Researcher: The binder covers a surface of helices and loops, where aromatic and small polar residues lie among charged side chains. The target is the CheB-type methylesterase domain of protein-glutamate methylesterase/protein-glutamine glutaminase 2 from Hahella chejuensis.

Its sequence is: IAGANKIAALGTSTGGTQALEYVLTRLPRNCPGIVIVQHMPEKFTAAFAERLNSICELEILEAESGHQVAPGRALIAPGGKHMLLRRSGAQYFVEIMSGPPVNRHRPSVDVLFRSVAQAAGRNALGVIMTGMGDDGAKGLLEMRNAGALTIGQDERSCIVYGMPKEAAKIGAVTREISLERIPQCVL

The starting design, a 92-residue helical minibinder, is: MTAEELAEKIEKKIKEPYDEVQKQLDELMKALRRLKKALRKGDDDDDEDKKKVKEEIEDFEMEIEKFLQSVDFFQLVLKRAAEEIEKFLKEN

Modelled complex:
């Protein structure tokens, strides 16, 4: 029941808008529910979600508190706030919360990944992708320690091999996978 | 839709992301100037001057990141504009 719902959590920064477009346009309507942080200027997250929604088979939304995480839906954290995964019984949903930047980012990938570790544990896949800095590395390690499968985008396919590199350095990454293979891993 | 209407729609979509790139480039250049100033003072091997240089390097790196994030989104906007133009030409 609850264990039948798998979810994927994706964290991206520099190069991530193109990487996310690549991954999401290759996913069918029956893919697991997805929660996403993309570091980008705050006022553009709504436009980014709207664009992706128009070209994907999935439903892609800028997240609001209470949105359910369900197969065929991807939720993008709104700029200027943090997004956390929550669980109620057999269902996953998100909360959007105000707060200070974490690792200089709001939304922060670490905030999302930590909440996924707590709410989903082994039912989650964590994917850290192209980007500068180290946001998401510690949160991905928490996901791995909670039993989740954890993937880092490999150096060859990254625009910036920063966030996945830092995650790998602290042992957070179970497998390094090229961008081209990530859609299959999410399925 | 007419060609003129398409052009105006595209310009409107490009303008705000373009302005953000310009703003972030300005902030990056300001950070570089601060770093240059700190490097000249830090050359005298004083511990406080070295600490200031480290802080300015970190600030410059953050501004690089912000600038690149703005460019990343701007690239996506330009790609979509090109696709809209191509579609219009095929239909007219």
């Amino acid at each position: 029941i609850a264990g039948a719902n798998k979810i994927a959590a994706l964290g991206t920064s520099t190069g991530g808008t193109q990487a996310l477009e690549y991954v999401l346009t290759r996913l069918p309507r029956n893919c697991p529910g997805i929660v996403i942080v993309q570091h980008m200027p705050e006022k553009f997250t709504a436009a980014f979600a709207e664009r992706l929604n128009s070209i994907c088979e999935l439903e892609i939304l800028e997240a609001e508190s209470g949105h359910q995480v369900a197969p065929g839906r991807a939720l993008i954290a709104p700029g200027g706030k943090h997004m956390l995964l929550r669980r109620s019984g057999a269902q996953y949903f998100v909360e959007i919360m105000s707060g200070p930047p974490v690792n200089r980012h709001r939304p922060s990938v670490d905030v999302l990944f930590r909440s996924v570790a707590q709410a989903a544990g082994r039912n989650a896949l964590g994917v850290i992708m192209t980007g500068m800095g180290d946001d998401g590395a510690k949160g991905l390690l928490e996901m791995r320690n909670a039993g989740a499968l954890t993937i880092g985008q490999d150096e060859r396919s990254c625009i910036v091999y920063g966030m996945p590199k830092e995650a790998a350095k602290i042992g957070a990454v179970t497998r390094e996978i090229s961008l081209e293979r990530i859609p299959q891993c999410v399925l | 839709m007419t060609a003129e209407e398409l052009a105006e729609k595209i310009e409107k979509k490009i303008k705000e992301p373009y302005d953000e790139v310009q703003k972030q480039l300005d902030e990056l250049m300001k950070a570089l100037r601060r770093l240059k100033k700190a490097l000249r003072k830090g050359d005298d091997d004083d511990d406080e001057d070295k600490k200031k240089v480290k802080e300015e390097i970190e600030d410059f790196e953050m501004e690089i990141e912000k600038f690149l994030q703005s460019v990343d989104f701007f690239q996506l906007v330009l790609k979509r504009a090109a696709e809209e133009i191509e579609k219009f030409l095929k239909e007219n």

Modeller: The structures and binding effects are all computed, not measured, and may be mistaken. Each variant is made from and compared with the baseline, the best design so far.

Researcher: In the binder's first helix, E20 rests against target P41 and F44 and forms a salt bridge with K43. What does E20L do?

Modeller: Predicted affinity decreases sharply, and the binder has no reliable placement. Leucine offers nonpolar contact but cannot pair with lysine, so the missing charge is a likely cause.

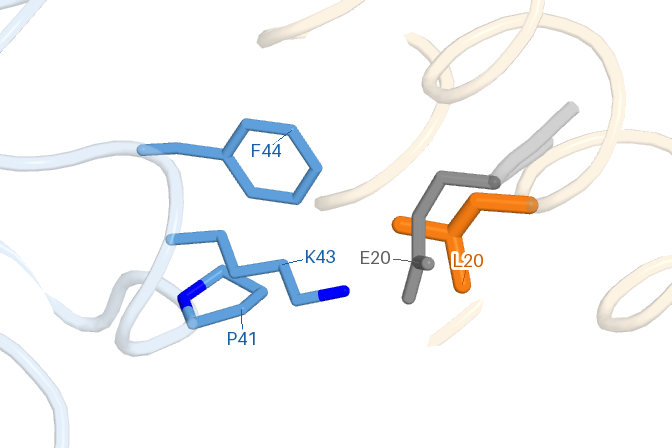
E20L near target P41, K43 and F44, with the old side chain gray, the new one orange and target residues blue. Only one of the repeated predictions is pictured each time, with dashes for its possible hydrogen bonds; the discussion ignores those that don't recur across predictions.

Researcher: Binder F73, in the second helix, sits against target M40, F44 and F48. How does F73I fare?

Modeller: It is predicted to bind far worse, with no dependable bound arrangement. Isoleucine is still hydrophobic, but probably cannot fill this patch as the larger, flat ring does.

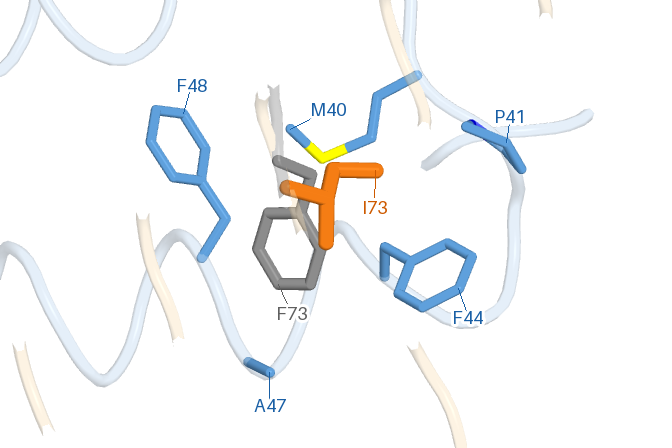
F73I beside target M40, F44 and F48.

Researcher: On the same helix, binder E58 only grazes target R104. What about E58Q?

Modeller: Predicted affinity is essentially unchanged, so the baseline stays. Glutamine also just brushes R104, suggesting that the charge at this position contributes little.

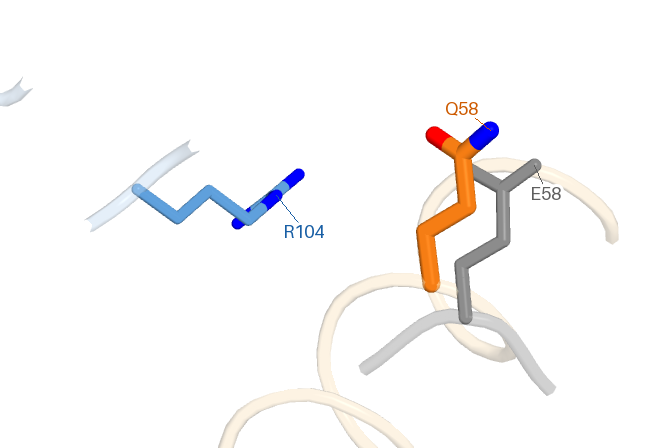
E58Q beside target R104.

Researcher: Binder D72, in the second helix, lies against target G15 and T17 and hydrogen-bonds to the side chain and backbone of T17. What happens with D72Y?

Modeller: The modelled interaction gets much weaker, and no trustworthy pose emerges. A bulky ring may not fit so close to the target's backbone.

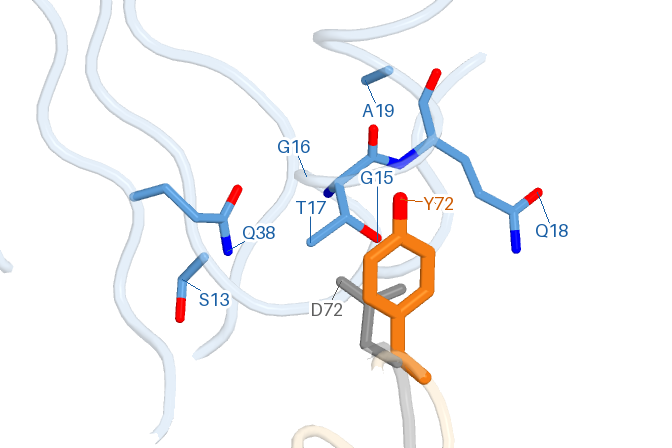
D72Y laid onto the earlier design's pose, near target G15, G16, T17 and Q18.

Researcher: And D72N, at that same contact with target G15 and T17?

Modeller: Again predicted affinity decreases greatly, leaving the placement uncertain. Asparagine is about the size of aspartate, so bulk cannot explain both results. Both changes remove a negative charge, which probably suits the backbone NH groups at the start of the target's helix.

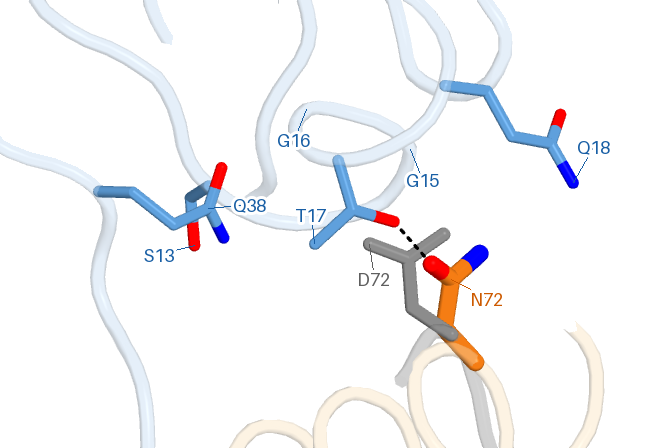
D72N near target G15, G16, T17 and Q18.

Researcher: In the first helix, binder E16 touches target K43 and F44, with a salt bridge to K43. What follows from E16V?

Modeller: This variant is predicted to bind worse. Valine keeps the F44 contact but loses K43. Binder E65 gains a hydrogen bond to target S13, apparently too little to offset the lost charge pair.

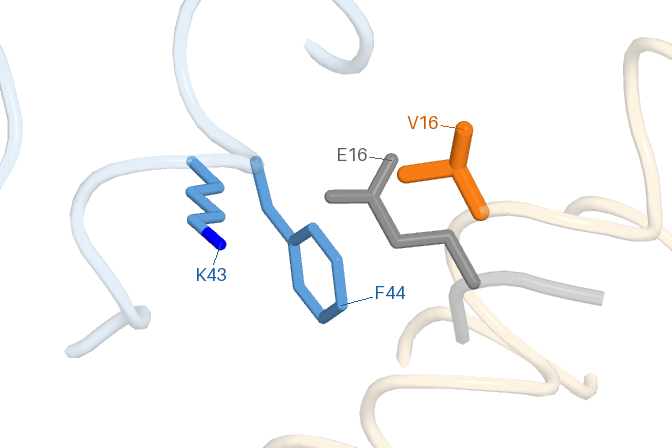
E16V beside target K43 and F44.

Researcher: Back at binder E58, with its glancing contact to target R104, what does E58L do?

Modeller: The modelled interaction stays about as strong. The backbone of L58 hydrogen-bonds to R104, binder D59 forms a salt bridge with that arginine, and binder D72 bonds to the backbone of target G15. These additions bring no clear benefit, and the starting design remains the baseline.

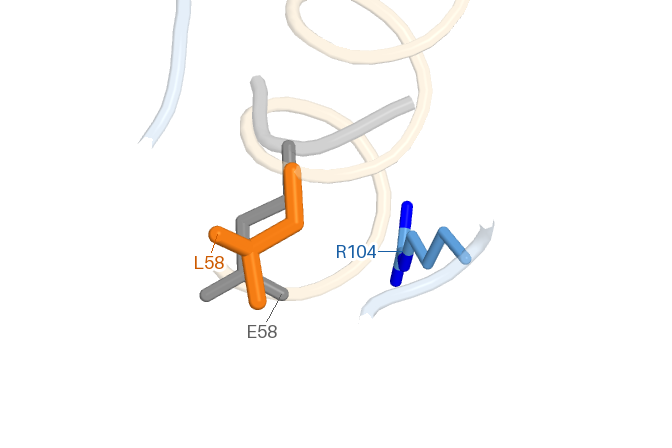
E58L beside target R104.

Researcher: Binder Q69, in the second helix, hydrogen-bonds to target S13 and leans on H39. How does Q69N compare?

Modeller: Predicted affinity increases, making this the baseline. N69 hydrogen-bonds to target S13 and T14 and to the backbones of T14 and H39, so the shorter amide seems better placed among these loops. Elsewhere, binder E58 and D59 form salt bridges with target R104, and binder M62 meets target H105. Binder D72 loses its snug fit against target G15 and its bonds to T17, so the gain may reflect a wider adjustment.

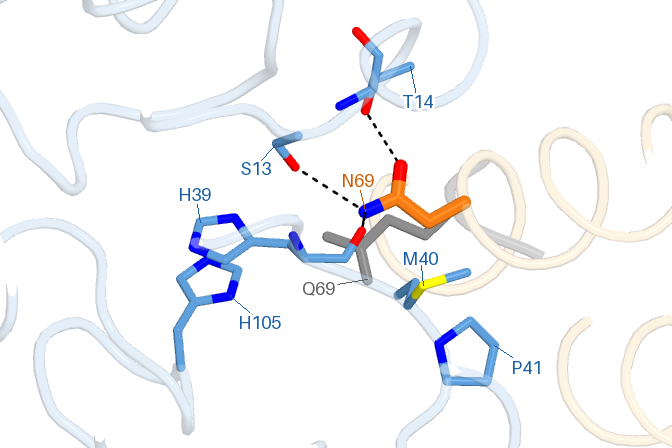
Q69N among target S13, T14, H39 and H105.

Researcher: With binder N69 now bonded to target S13, T14 and H39, what does N69Y do?

Modeller: It is predicted to bind far worse, so asparagine stays. Tyrosine lies against target H39, M40 and P41 but gives up the hydrogen bonds. Binder E65 gains contact with target H105, while binder E20 and E58 lose their salt bridges. Ring contact seems a poor substitute for a close polar fit here.

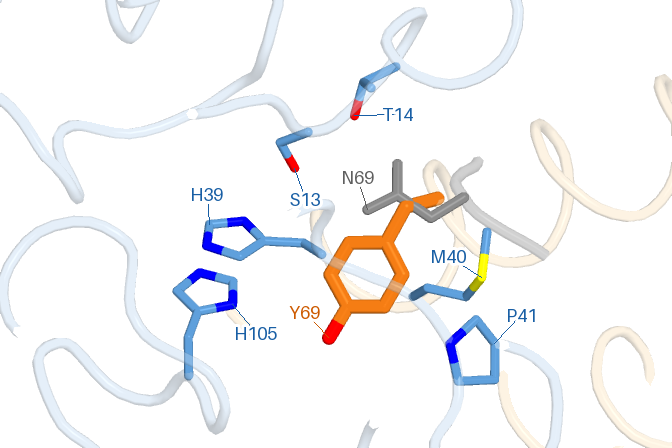
N69Y near target S13, T14, H39, M40 and P41.

Researcher: Consider D59Y+L68N+F73Q+K79Y, all in the binder's second helix. D59 pairs with target R104, L68 touches target T14, F73 covers target M40, F44 and F48, and K79 skims target E21. What is the result?

Modeller: The modelled interaction gets far weaker, with no convincing placement, and none of the changes is kept. Putting polar glutamine against the hydrophobic patch is a plausible cause, given F73I, but the effects cannot be separated.

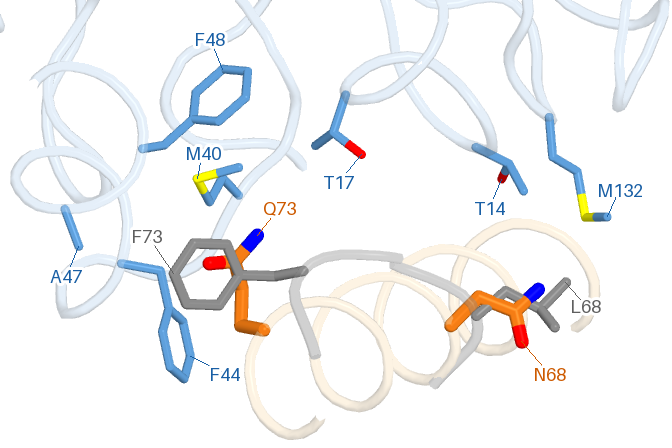
F73Q and L68N near target T14, M40, F44 and F48.

Researcher: Further along that helix, binder R80 sits near the like charge of target R51. What about R80W?

Modeller: The variant is predicted to bind better and becomes the baseline. Tryptophan lies against target F48 and R51 and hydrogen-bonds to E21. It probably helps by replacing charge repulsion with a broad ring that can also donate a hydrogen bond. Binder D72 regains its original contacts with target G15 and T17 while losing a bond to the G15 backbone, and binder E65 loses one to target H39.

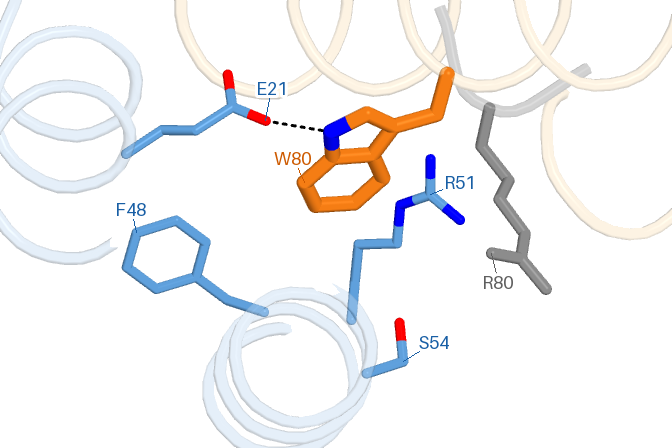
R80W beside target E21, F48 and R51.

Researcher: How does R34K+E55D+E58G+E84D fare? Binder R34, in the first helix, and E55, in the second, have no lasting target contact. E58 and E84, also in the second, lightly touch target R104 and R51, respectively.

Modeller: Predicted affinity increases, and the whole set enters the baseline. D84 forms a salt bridge with R51, while G58 only brushes R104, and K34 and D55 remain unengaged. The new charge pair may explain the gain, but no variant isolates it.

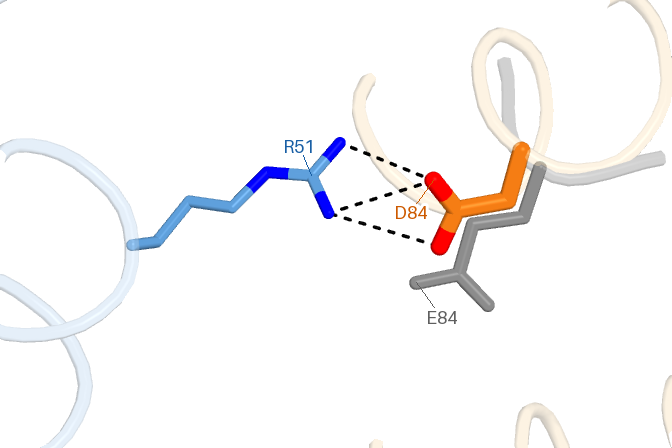
E84D beside target R51.

Researcher: Take E20Y+E61D+K79L+D84Y. Binder E20 touches target P41 and F44 and pairs with K43. In the second helix, E61 grazes target M132, while K79 and D84 form salt bridges with target E21 and R51, respectively. What happens?

Modeller: There is a large decrease in predicted affinity, so the baseline stands. Y20 still touches P41 and F44, and D61 still grazes M132, but the salt bridges at binder positions 20, 79 and 84 disappear. Binder L68, L76 and W80 also lose contacts, although E16 and Q75 gain some. The lost charge pairs probably matter, but no single change can be blamed.

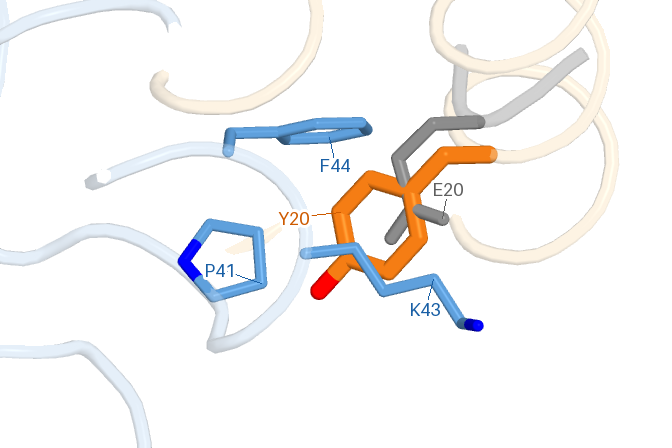
E20Y near target P41, K43 and F44.

Researcher: What of P17A+V53A+N69G+E83K? Binder P17, in the first helix, rests on target F44. In the second, V53 has no persistent target contact, N69 bonds to target S13, T14 and H39, and E83 pairs with target R51 while near the like charge of E21.

Modeller: This combination is predicted to bind much worse and is dropped. G69 and A53 make no stable target contact, A17 scarcely reaches F44, and K83 only skims R51. Binder E16 also loses touch with F44. Losing the asparagine's hydrogen bonds may be costly, and glycine can loosen a helix, but the other changes could contribute too.

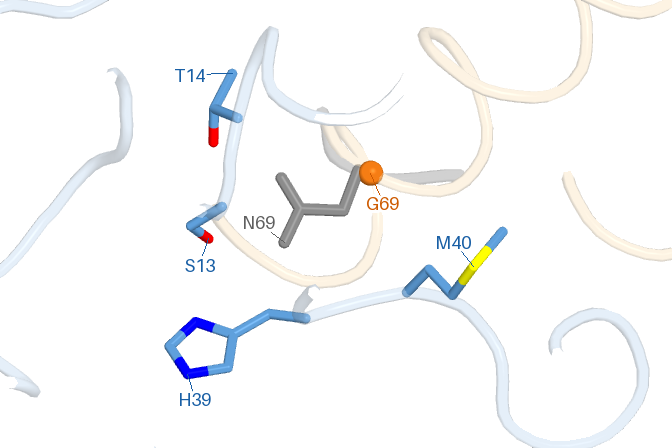
N69G near target S13, T14, H39 and M40.

Researcher: Binder K13, in the first helix, has no regular partner on the target. What does K13F do?

Modeller: Predicted affinity holds about level, and the change is not kept. The ring just reaches target R51, and binder E20 adds contact with target K43. Both are probably too marginal to matter.

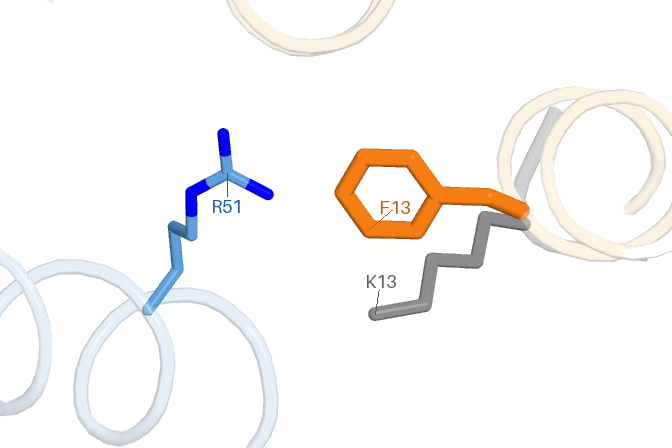
K13F beside target R51.

Researcher: Which design comes out best overall?

Modeller: The one carrying R34K+E55D+E58G+Q69N+R80W+E84D. It is predicted to bind far better than the start, with a confidently modelled interface.

Its sequence is: MTAEELAEKIEKKIKEPYDEVQKQLDELMKALRKLKKALRKGDDDDDEDKKKVKDEIGDFEMEIEKFLNSVDFFQLVLKWAAEDIEKFLKEN

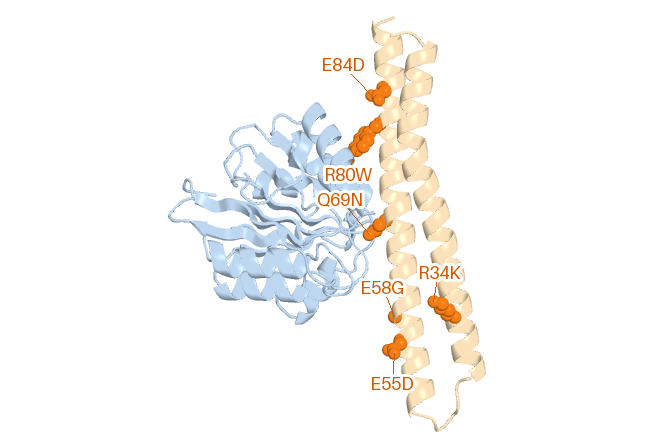
The whole final complex, with the target pale blue, the binder pale orange and side chains that differ from the start as orange spheres.

Researcher: What does this target want from a binder?

Modeller: The predictions favor a second helix that combines short polar side chains with large aromatic ones. Binder N69 supplies a compact amide for target S13, T14 and H39, and binder D72 a carboxylate beside target T17. Binder F73 covers target M40, F44 and F48, while binder W80 extends the ring contact across target F48 and R51.

Around that core, they favor complementary charges: binder E20 facing target K43, with E16 kept acidic nearby. The salt bridges from binder D59 to target R104, binder K79 to target E21, and binder E83 and D84 to target R51 fit this pattern, though their evidence comes only from combined changes. Binder positions 13 and 58 appear tolerant.

The predictions argue against hydrophobic replacements for the acids near target K43, tyrosine at binder position 69 or 72, neutralizing binder D72, and trading the ring of binder F73 for a smaller side chain.